# Reading the interface between a nanobody and CheD

The target, probable chemoreceptor glutamine deamidase CheD from Bacillota: MDVLQVKIADLQAARNSGLLITVGLGSCLGVSLYDAQNKVAGLAHILLADSKPFKENGRFGNPAKFVDTAIPLLMKKMTALGGIPEKFVAKIAGGSQIFYSANNLSNIGEKNIKAARKILDFYQVPIVGEDVGGNYGRTMRLFVNSGRVLISTAGKGEREI

The starting binder, a 117-residue nanobody: QVQLQESGGGLVEAGGSLRLSCLGSGLNLYESKVGWFRQAPGKEREFVASIFPLVGKINYADSVKGRFTISRDNAKNTVYLQMSSLKPEDTAVYYCAGRSAFTPAVWGQGTQVTVSS

Computed backbone of the complex, before any changes:
């Protein structure tokens, strides 16, 4: 079974078989998309909710970094593999608050979760599983042949969402 | 700065054809919900056609089905309305509107279509 690691501010898609894995989901958000009919899967490791301020000040860089640009890019990559957007379902994990701060940095996780709900609704992709919030890190694994998603957390074991 | 600019309007005889264009600036129309609307003198603005983001669903008002076709050119960031079999009652200012997930709808300034009998 091929294992594809999705690093921070990155995204990947695969078809038929394999395992997509991303580790270190603190305030970052893991977003999986899946087309069960065509067995096309995608996984993104997203850092920040909104690219607009970064585009306006010239610090945009990587579209996989932001919720609003990563999700349509992932959907485009899945479509190139034969995925059908009307068939996509989503699962989300992460968006925790590992290091507390009094400022906007303490809100990054919540902003990521809220942005993901908003953009997935806009693209009419239902969220069918989630494991978000809290104060601990997560690893997200997506099995390409089934769309199953397992979440691992130190001290909490493994669970399917 | 997000802007939409319509073009392609004009005077045409009944039965004729026109193609309207909606050019996006600061808004990726492939990733946006884009719609065409029209407003005839003394009437409310009405829906004409829409295209959802990505490989998204197309919808038409009943009054234009079979005569109008909405399409998109992603390389030019442009949405089109191909109008055929035009009737005098199609006379209106045609507006393009678009929105992303995080913004309210943005409207163009409109383009006049006049269909003479």

The site on CheD is mostly helical. It offers nonpolar surface at Pro72, Met75, Pro85, Ala115, Ile119, Phe122 and Tyr123, and charges at Asp68, Lys76, Glu86 and Lys118. Target loops add Ala49, Asp50 and Gln124.

Below, target residues are marked as CheD's, and all others belong to the binder, whose binding loops are CDR1, CDR2 and CDR3. Numbering is sequential rather than by an antibody scheme. All structures and effects on binding come from computational prediction, not laboratory testing. Each variant is made from the incumbent, the best design so far, and compared with it.

## Around CheD's Phe122 and Gln124

Problem: With Lys33Val and Phe52Asn, does the binder become less sticky toward the target?

Solution: Yes, it is predicted to be less sticky. In the starting design, Lys33 in CDR1 lies against CheD's Phe122, and Phe52 in CDR2 against CheD's Gln124. Shorter side chains may fail to cover these residues, but the variant has no reliable pose to confirm this.

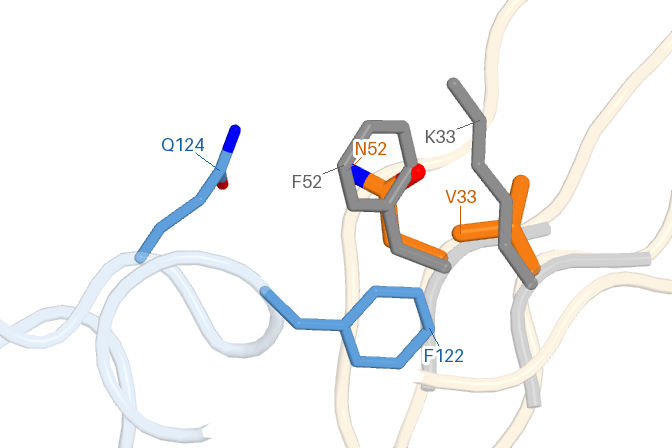
Lys33Val and Phe52Asn beside CheD's Phe122 and Gln124, with old side chains gray, new ones orange and target residues blue. Throughout, dashed lines are the polar contacts of just the one model drawn; the text counts only contacts that most of the models share.

Problem: Make a call on Phe52Thr with Ser100Val: keep, cut, or indifferent?

Solution: Cut; predicted binding worsens greatly. The ring resting on CheD's Gln124 is removed again, while Ser100 in CDR3, which only grazes CheD's Phe122, becomes branched and nonpolar. The new contacts are uncertain, and either substitution could be responsible.

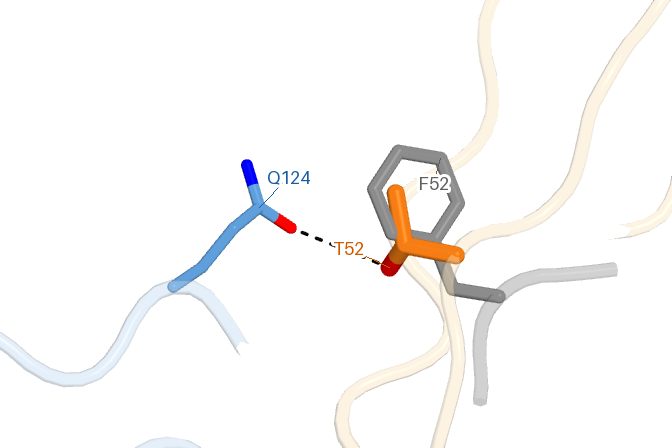
Phe52Thr beside CheD's Gln124.

Problem: True or false: Glu31Tyr with Arg99Leu makes a weaker binder.

Solution: True, it is modelled as weaker. Glu31 in CDR1 touches CheD's Pro72 and makes a backbone hydrogen bond to CheD's Tyr123, while Arg99 in CDR3 leans on CheD's Phe122. Two flexible, charged side chains are lost, and their replacements cannot be placed with confidence.

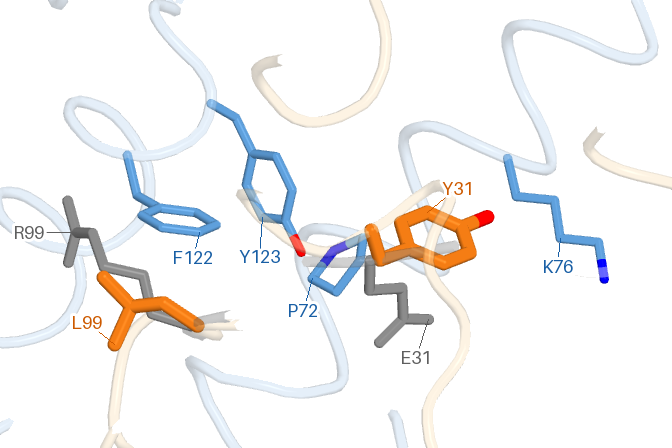
Glu31Tyr and Arg99Leu with CheD's Pro72, Lys76, Phe122 and Tyr123.

## CDR3 and CDR1 against the helices

Problem: Do Ala101Arg and Phe102Ile leave the binder less sticky?

Solution: Yes, far less sticky in the prediction. In CDR3, Ala101 sits against CheD's Ile119 and Phe122, and Phe102 against CheD's Asp68, Ala115 and Lys118. No dependable pose emerges, but a long, charged arginine plausibly fits poorly where a methyl group meets nonpolar surface, and isoleucine lacks the ring's flat face.

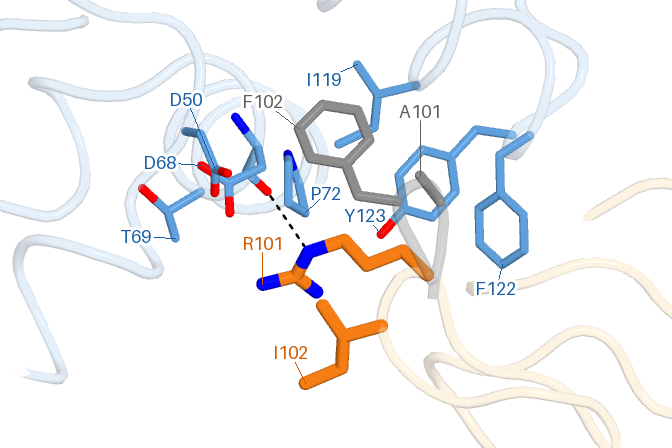
Ala101Arg and Phe102Ile near CheD's Asp68, Ile119 and Phe122.

Problem: Keep, cut, or indifferent: what is the call on Glu31Val with Ser100Phe?

Solution: Cut; computed binding falls sharply. Valine shortens the side chain on CheD's Pro72, and phenylalanine puts a large ring where serine just brushes CheD's Phe122. Crowding is possible, although the variant's placement is too uncertain to show it.

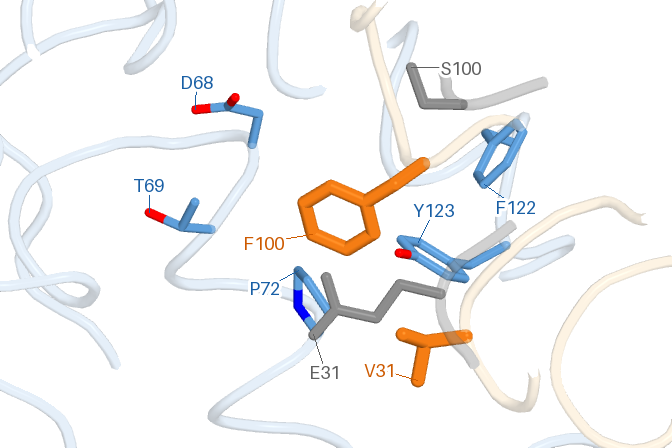
Glu31Val and Ser100Phe near CheD's Pro72, Phe122 and Tyr123.

Problem: True or false: Ser100Tyr with Phe102Tyr weakens the binder.

Solution: True, it is predicted to be much weaker. Position 100 again gains bulk, and the ring facing CheD's Asp68, Ala115 and Lys118 gains a hydroxyl. Burying a hydroxyl without a partner is generally costly, but with no trustworthy pose the cause stays open.

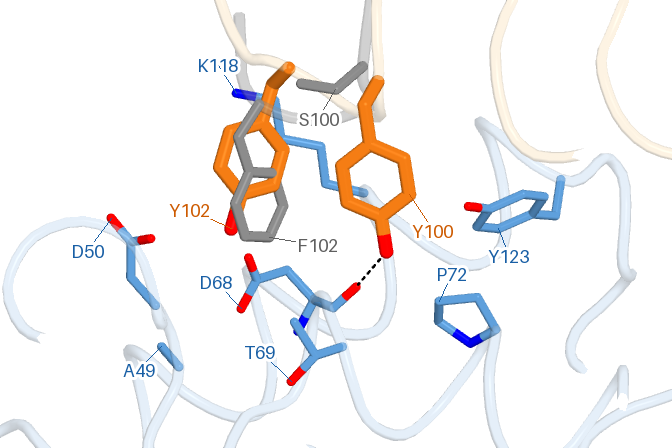
Ser100Tyr and Phe102Tyr near CheD's Asp50, Asp68, Lys118 and Tyr123.

Problem: With Glu31Arg and Ser32Asn, is the binder less sticky?

Solution: Yes, the expected loss is large. The charge beside CheD's Pro72 is reversed, and Ser32, a CDR1 residue skimming CheD's Phe122, grows larger. Repulsion from CheD's nearby Lys76 is conceivable, though the new contacts are unresolved. The starting design remains the incumbent.

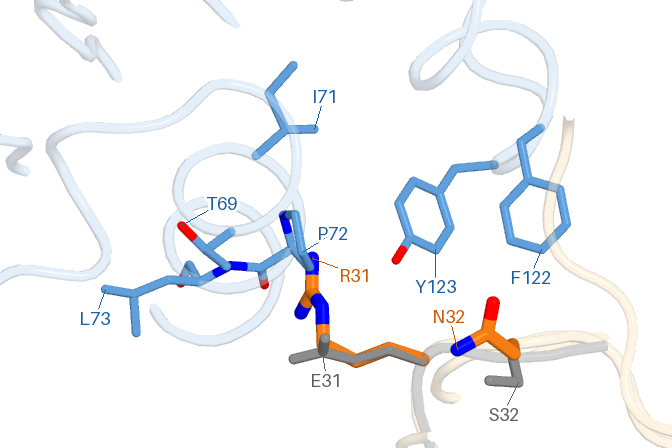
Glu31Arg and Ser32Asn, laid onto the earlier design's pose, near CheD's Pro72, Phe122 and Tyr123.

## From CheD's Lys76 and Pro85 to Phe122

Problem: Make a call on Asn28Asp with Val55Ile: keep, cut, or indifferent?

Solution: Keep; predicted binding improves, and this variant becomes the incumbent. Asn28 in CDR1 has no steady contact, whereas Asp28 forms a salt bridge with CheD's Lys76. That lysine also gains packing from Tyr30 and a salt bridge from Glu31. In CDR2, Ile55 retains valine's contact with CheD's Pro85 and reaches CheD's Glu86. Both charge pairing and the extra carbon may help, but their effects are not separated.

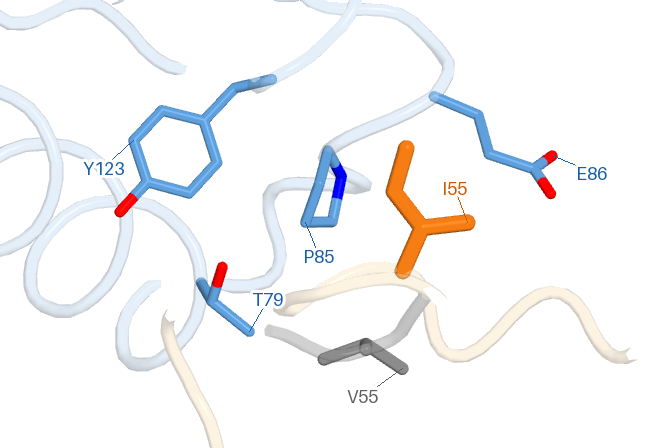
Val55Ile with CheD's Thr79, Pro85, Glu86 and Tyr123.

Problem: True or false: Arg99Ala with Ser100Arg gives a weaker binder.

Solution: True, modelled binding is far weaker. Both original residues touch CheD's Phe122 only lightly in this incumbent, and moving the arginine one place along leaves no reliable pose. Such faint contacts do not explain so large a loss.

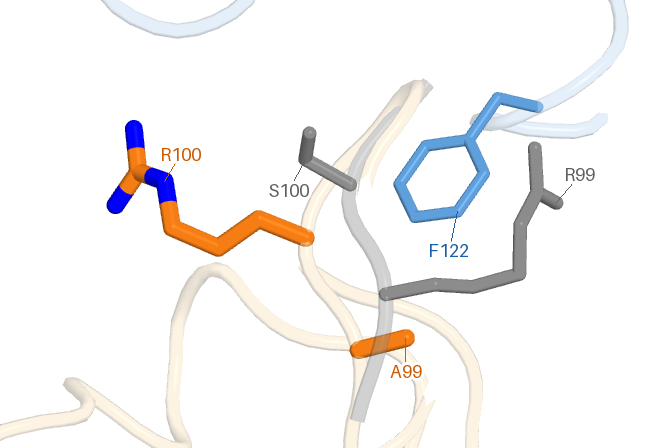
Arg99Ala and Ser100Arg beside CheD's Phe122.

Problem: Does the binder become less sticky with Ile55Met and Ala101Ile?

Solution: Yes, it is computed to be much less sticky. Flexible methionine replaces the branched side chain on CheD's Pro85 and Glu86, and isoleucine replaces the methyl against CheD's Ile119 and Phe122. The resulting arrangement is uncertain, but position 101 may lack room even for nonpolar bulk.

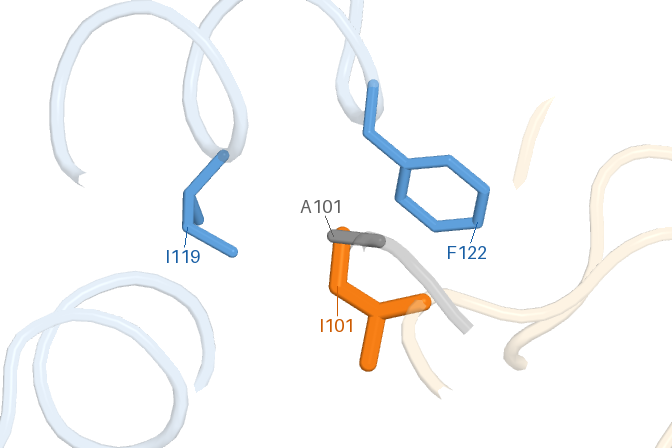
Ala101Ile beside CheD's Ile119 and Phe122.

Problem: What is the call on Glu31Thr with Ser32Ala: keep, cut, or indifferent?

Solution: Keep; binding is predicted to improve, and both substitutions join the incumbent. Thr31 gives up the salt bridge but preserves the packing on CheD's Pro72 and Lys76 and the backbone hydrogen bond to CheD's Tyr123. Ala32 loses serine's faint touch on CheD's Phe122, and Pro53 also leaves that ring. These losses do not explain the gain, though they suggest that position 31 need not be acidic.

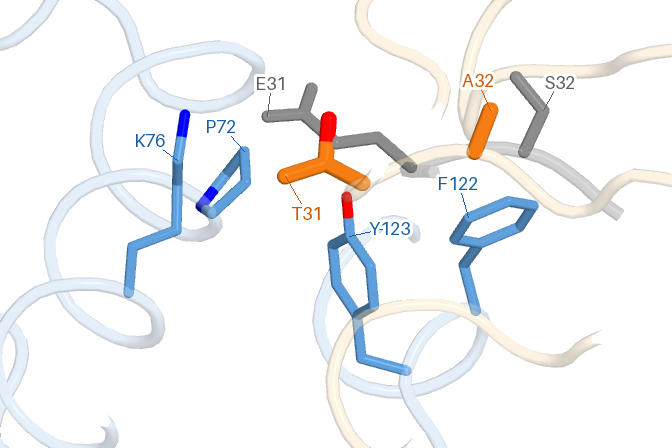
Glu31Thr and Ser32Ala with CheD's Pro72, Lys76, Phe122 and Tyr123.

## CDR3 near CheD's Asp68

Problem: True or false: Arg99Leu with Ser100His weakens binding.

Solution: True, the prediction is weaker. Leu99 maintains arginine's packing on CheD's Phe122, and His100 trades a marginal contact there for a hydrogen bond to CheD's Tyr123. However, Lys33 comes away from CheD's Phe122, and Leu54 from CheD's Lys76. The lost packing may outweigh the new bond.

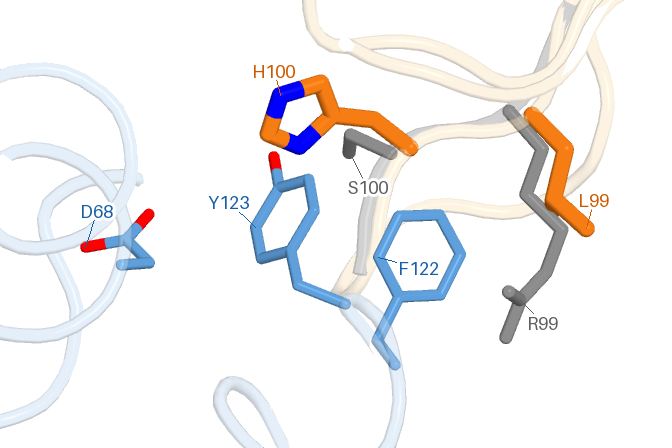
Arg99Leu and Ser100His with CheD's Asp68, Phe122 and Tyr123.

Problem: With Ile55Val and Phe102Trp, does the binder become less sticky?

Solution: Yes, it is modelled as less sticky. Trp102 keeps phenylalanine's contacts with CheD's Asp68, Ala115, Lys118 and Ile119, reaches CheD's Asp50 and hydrogen-bonds to CheD's Asp68. Position 55 shifts from CheD's Pro85 to CheD's Thr79, and Lys57 gains a backbone hydrogen bond to CheD's Glu86. Meanwhile, Asp28 loses its salt bridge and Ala101 leaves CheD's Ile119, suggesting that local gains come at the expense of the wider fit.

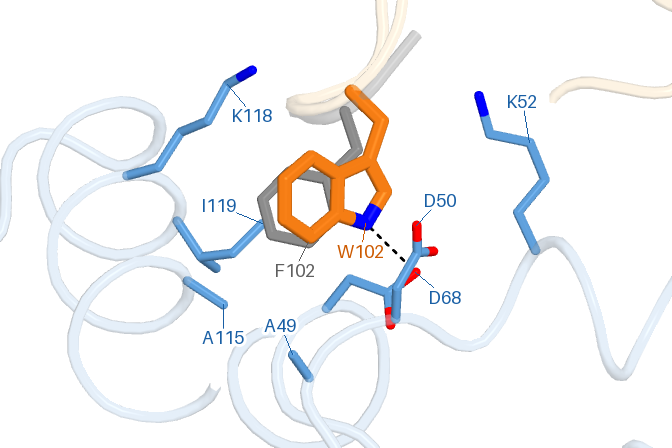
Phe102Trp among CheD's Asp50, Asp68, Ala115, Lys118 and Ile119.

Problem: Make a call on Phe52His with Phe102Tyr: keep, cut, or indifferent?

Solution: Cut; expected binding worsens greatly. His52 touches CheD's Tyr123 and Gln124 just as phenylalanine does. Tyr102 exchanges CheD's Ala115 for CheD's Asp50 and retains its other partners. Since the contacts change little, the cost may lie in burying more polar rings.

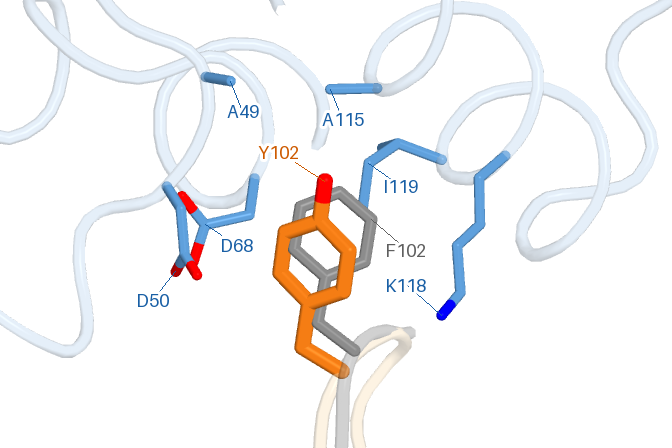
Phe102Tyr among CheD's Asp50, Asp68, Ala115, Lys118 and Ile119.

## The loops around CheD's Tyr123

Problem: True or false: Tyr30Glu with Thr31Trp makes a weaker binder.

Solution: False, it is predicted to be stronger and becomes the incumbent. Where Tyr30 rests against CheD's Lys76, Glu30 forms a salt bridge, and Asp28 relinquishes its own. Trp31 keeps threonine's packing on CheD's Pro72 and Lys76, along with the backbone bond.

CDR2 also resettles: Phe52 gains CheD's Phe122 but loses CheD's Gln124, Leu54 reaches CheD's Pro72, and Ile55 meets CheD's Tyr123 as Pro53 leaves it. The benefit may come from the relocated charge pair, the added nonpolar packing, or both.

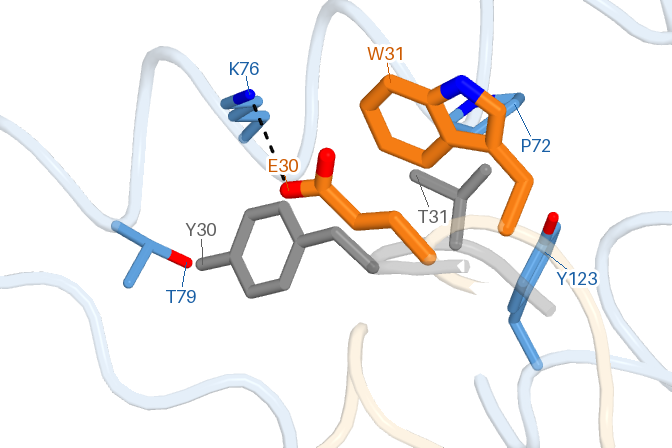
Tyr30Glu and Thr31Trp with CheD's Pro72, Lys76, Thr79 and Tyr123.

Problem: Do Trp31Thr and Ala101Pro make the binder less sticky?

Solution: No, it is predicted to be about equally sticky, so the incumbent stays. Thr31 loses contact with CheD's Lys76 but retains CheD's Pro72 and the backbone bond. Compact Pro101 meets CheD's Ile119 and Phe122 as alanine does. Tryptophan may therefore be dispensable, although the two substitutions could offset each other.

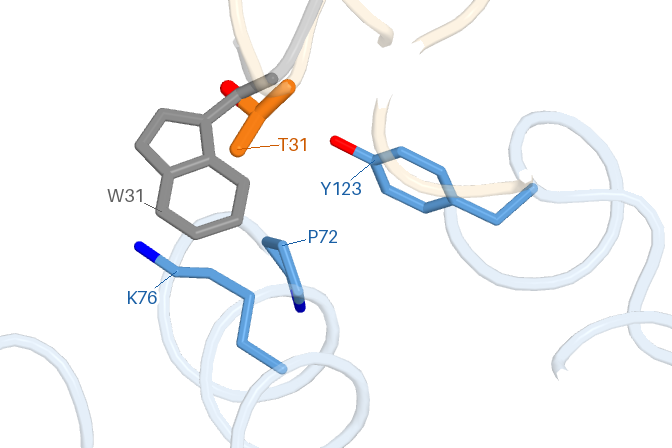
Trp31Thr with CheD's Pro72, Lys76 and Tyr123.

Problem: Keep, cut, or indifferent: what is the call on Ile55Ser with Ala101Leu?

Solution: Cut; computed binding drops steeply. Ser55 exchanges packing on CheD's Pro85, Tyr123 and Gln124 for a hydrogen bond to that glutamine. Leu101 adds CheD's Lys118 to alanine's partners. Trp31 gains packing on CheD's Met75 and Tyr123 but loses its backbone bond, Glu30 loses its salt bridge, and Pro53 replaces Phe52 on CheD's Phe122. Such widespread changes suggest that the binder shifts away from its polar anchors.

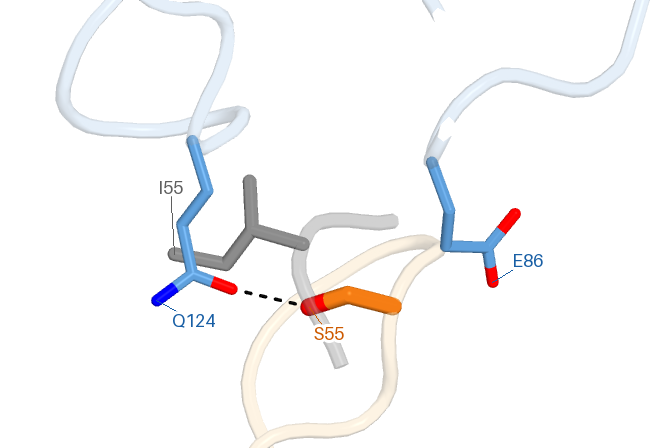
Ile55Ser beside CheD's Glu86 and Gln124, with the old binder laid onto the new pose.

## The whole interface

The best design carries Asn28Asp, Tyr30Glu, Glu31Trp, Ser32Ala and Val55Ile. It is predicted to bind far better than the starting nanobody, and its interface is modelled with confidence.

Its sequence: QVQLQESGGGLVEAGGSLRLSCLGSGLDLEWAKVGWFRQAPGKEREFVASIFPLIGKINYADSVKGRFTISRDNAKNTVYLQMSSLKPEDTAVYYCAGRSAFTPAVWGQGTQVTVSS

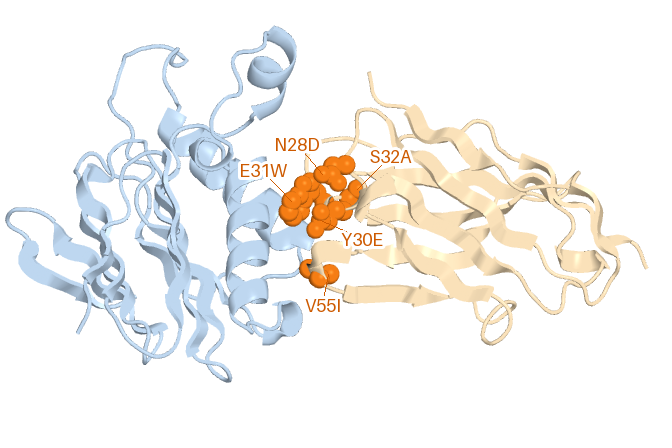
The final complex, with CheD pale blue, the binder pale orange and side chains that differ from the start as orange spheres.

In CDR1, the predictions favor an acidic side chain within reach of CheD's Lys76, supplied here by Glu30. Position 31 accepts tryptophan or threonine against CheD's Pro72, with a backbone hydrogen bond to CheD's Tyr123.

In CDR2, they favor nonpolar cover: Phe52 on CheD's Phe122 and Tyr123, Leu54 around CheD's Pro72 and Met75, and Ile55 between CheD's Pro85 and Tyr123. Lys57 adds a hydrogen bond to CheD's Gln124, while the long chains of Lys33 and Arg99 reach CheD's Phe122 from the other loops.

In CDR3, they favor a small serine at 100, compact alanine or proline at 101 against CheD's Ile119 and Phe122, and phenylalanine at 102 against CheD's Asp68, Ala115 and Lys118.

Because the substitutions come in pairs, each preference is an inference. Together, the predictions argue against bulk at 100 or 101, polar replacements at 52 or 55, replacing Phe102, and any new hydrogen bond that costs established packing or the salt bridge to CheD's Lys76.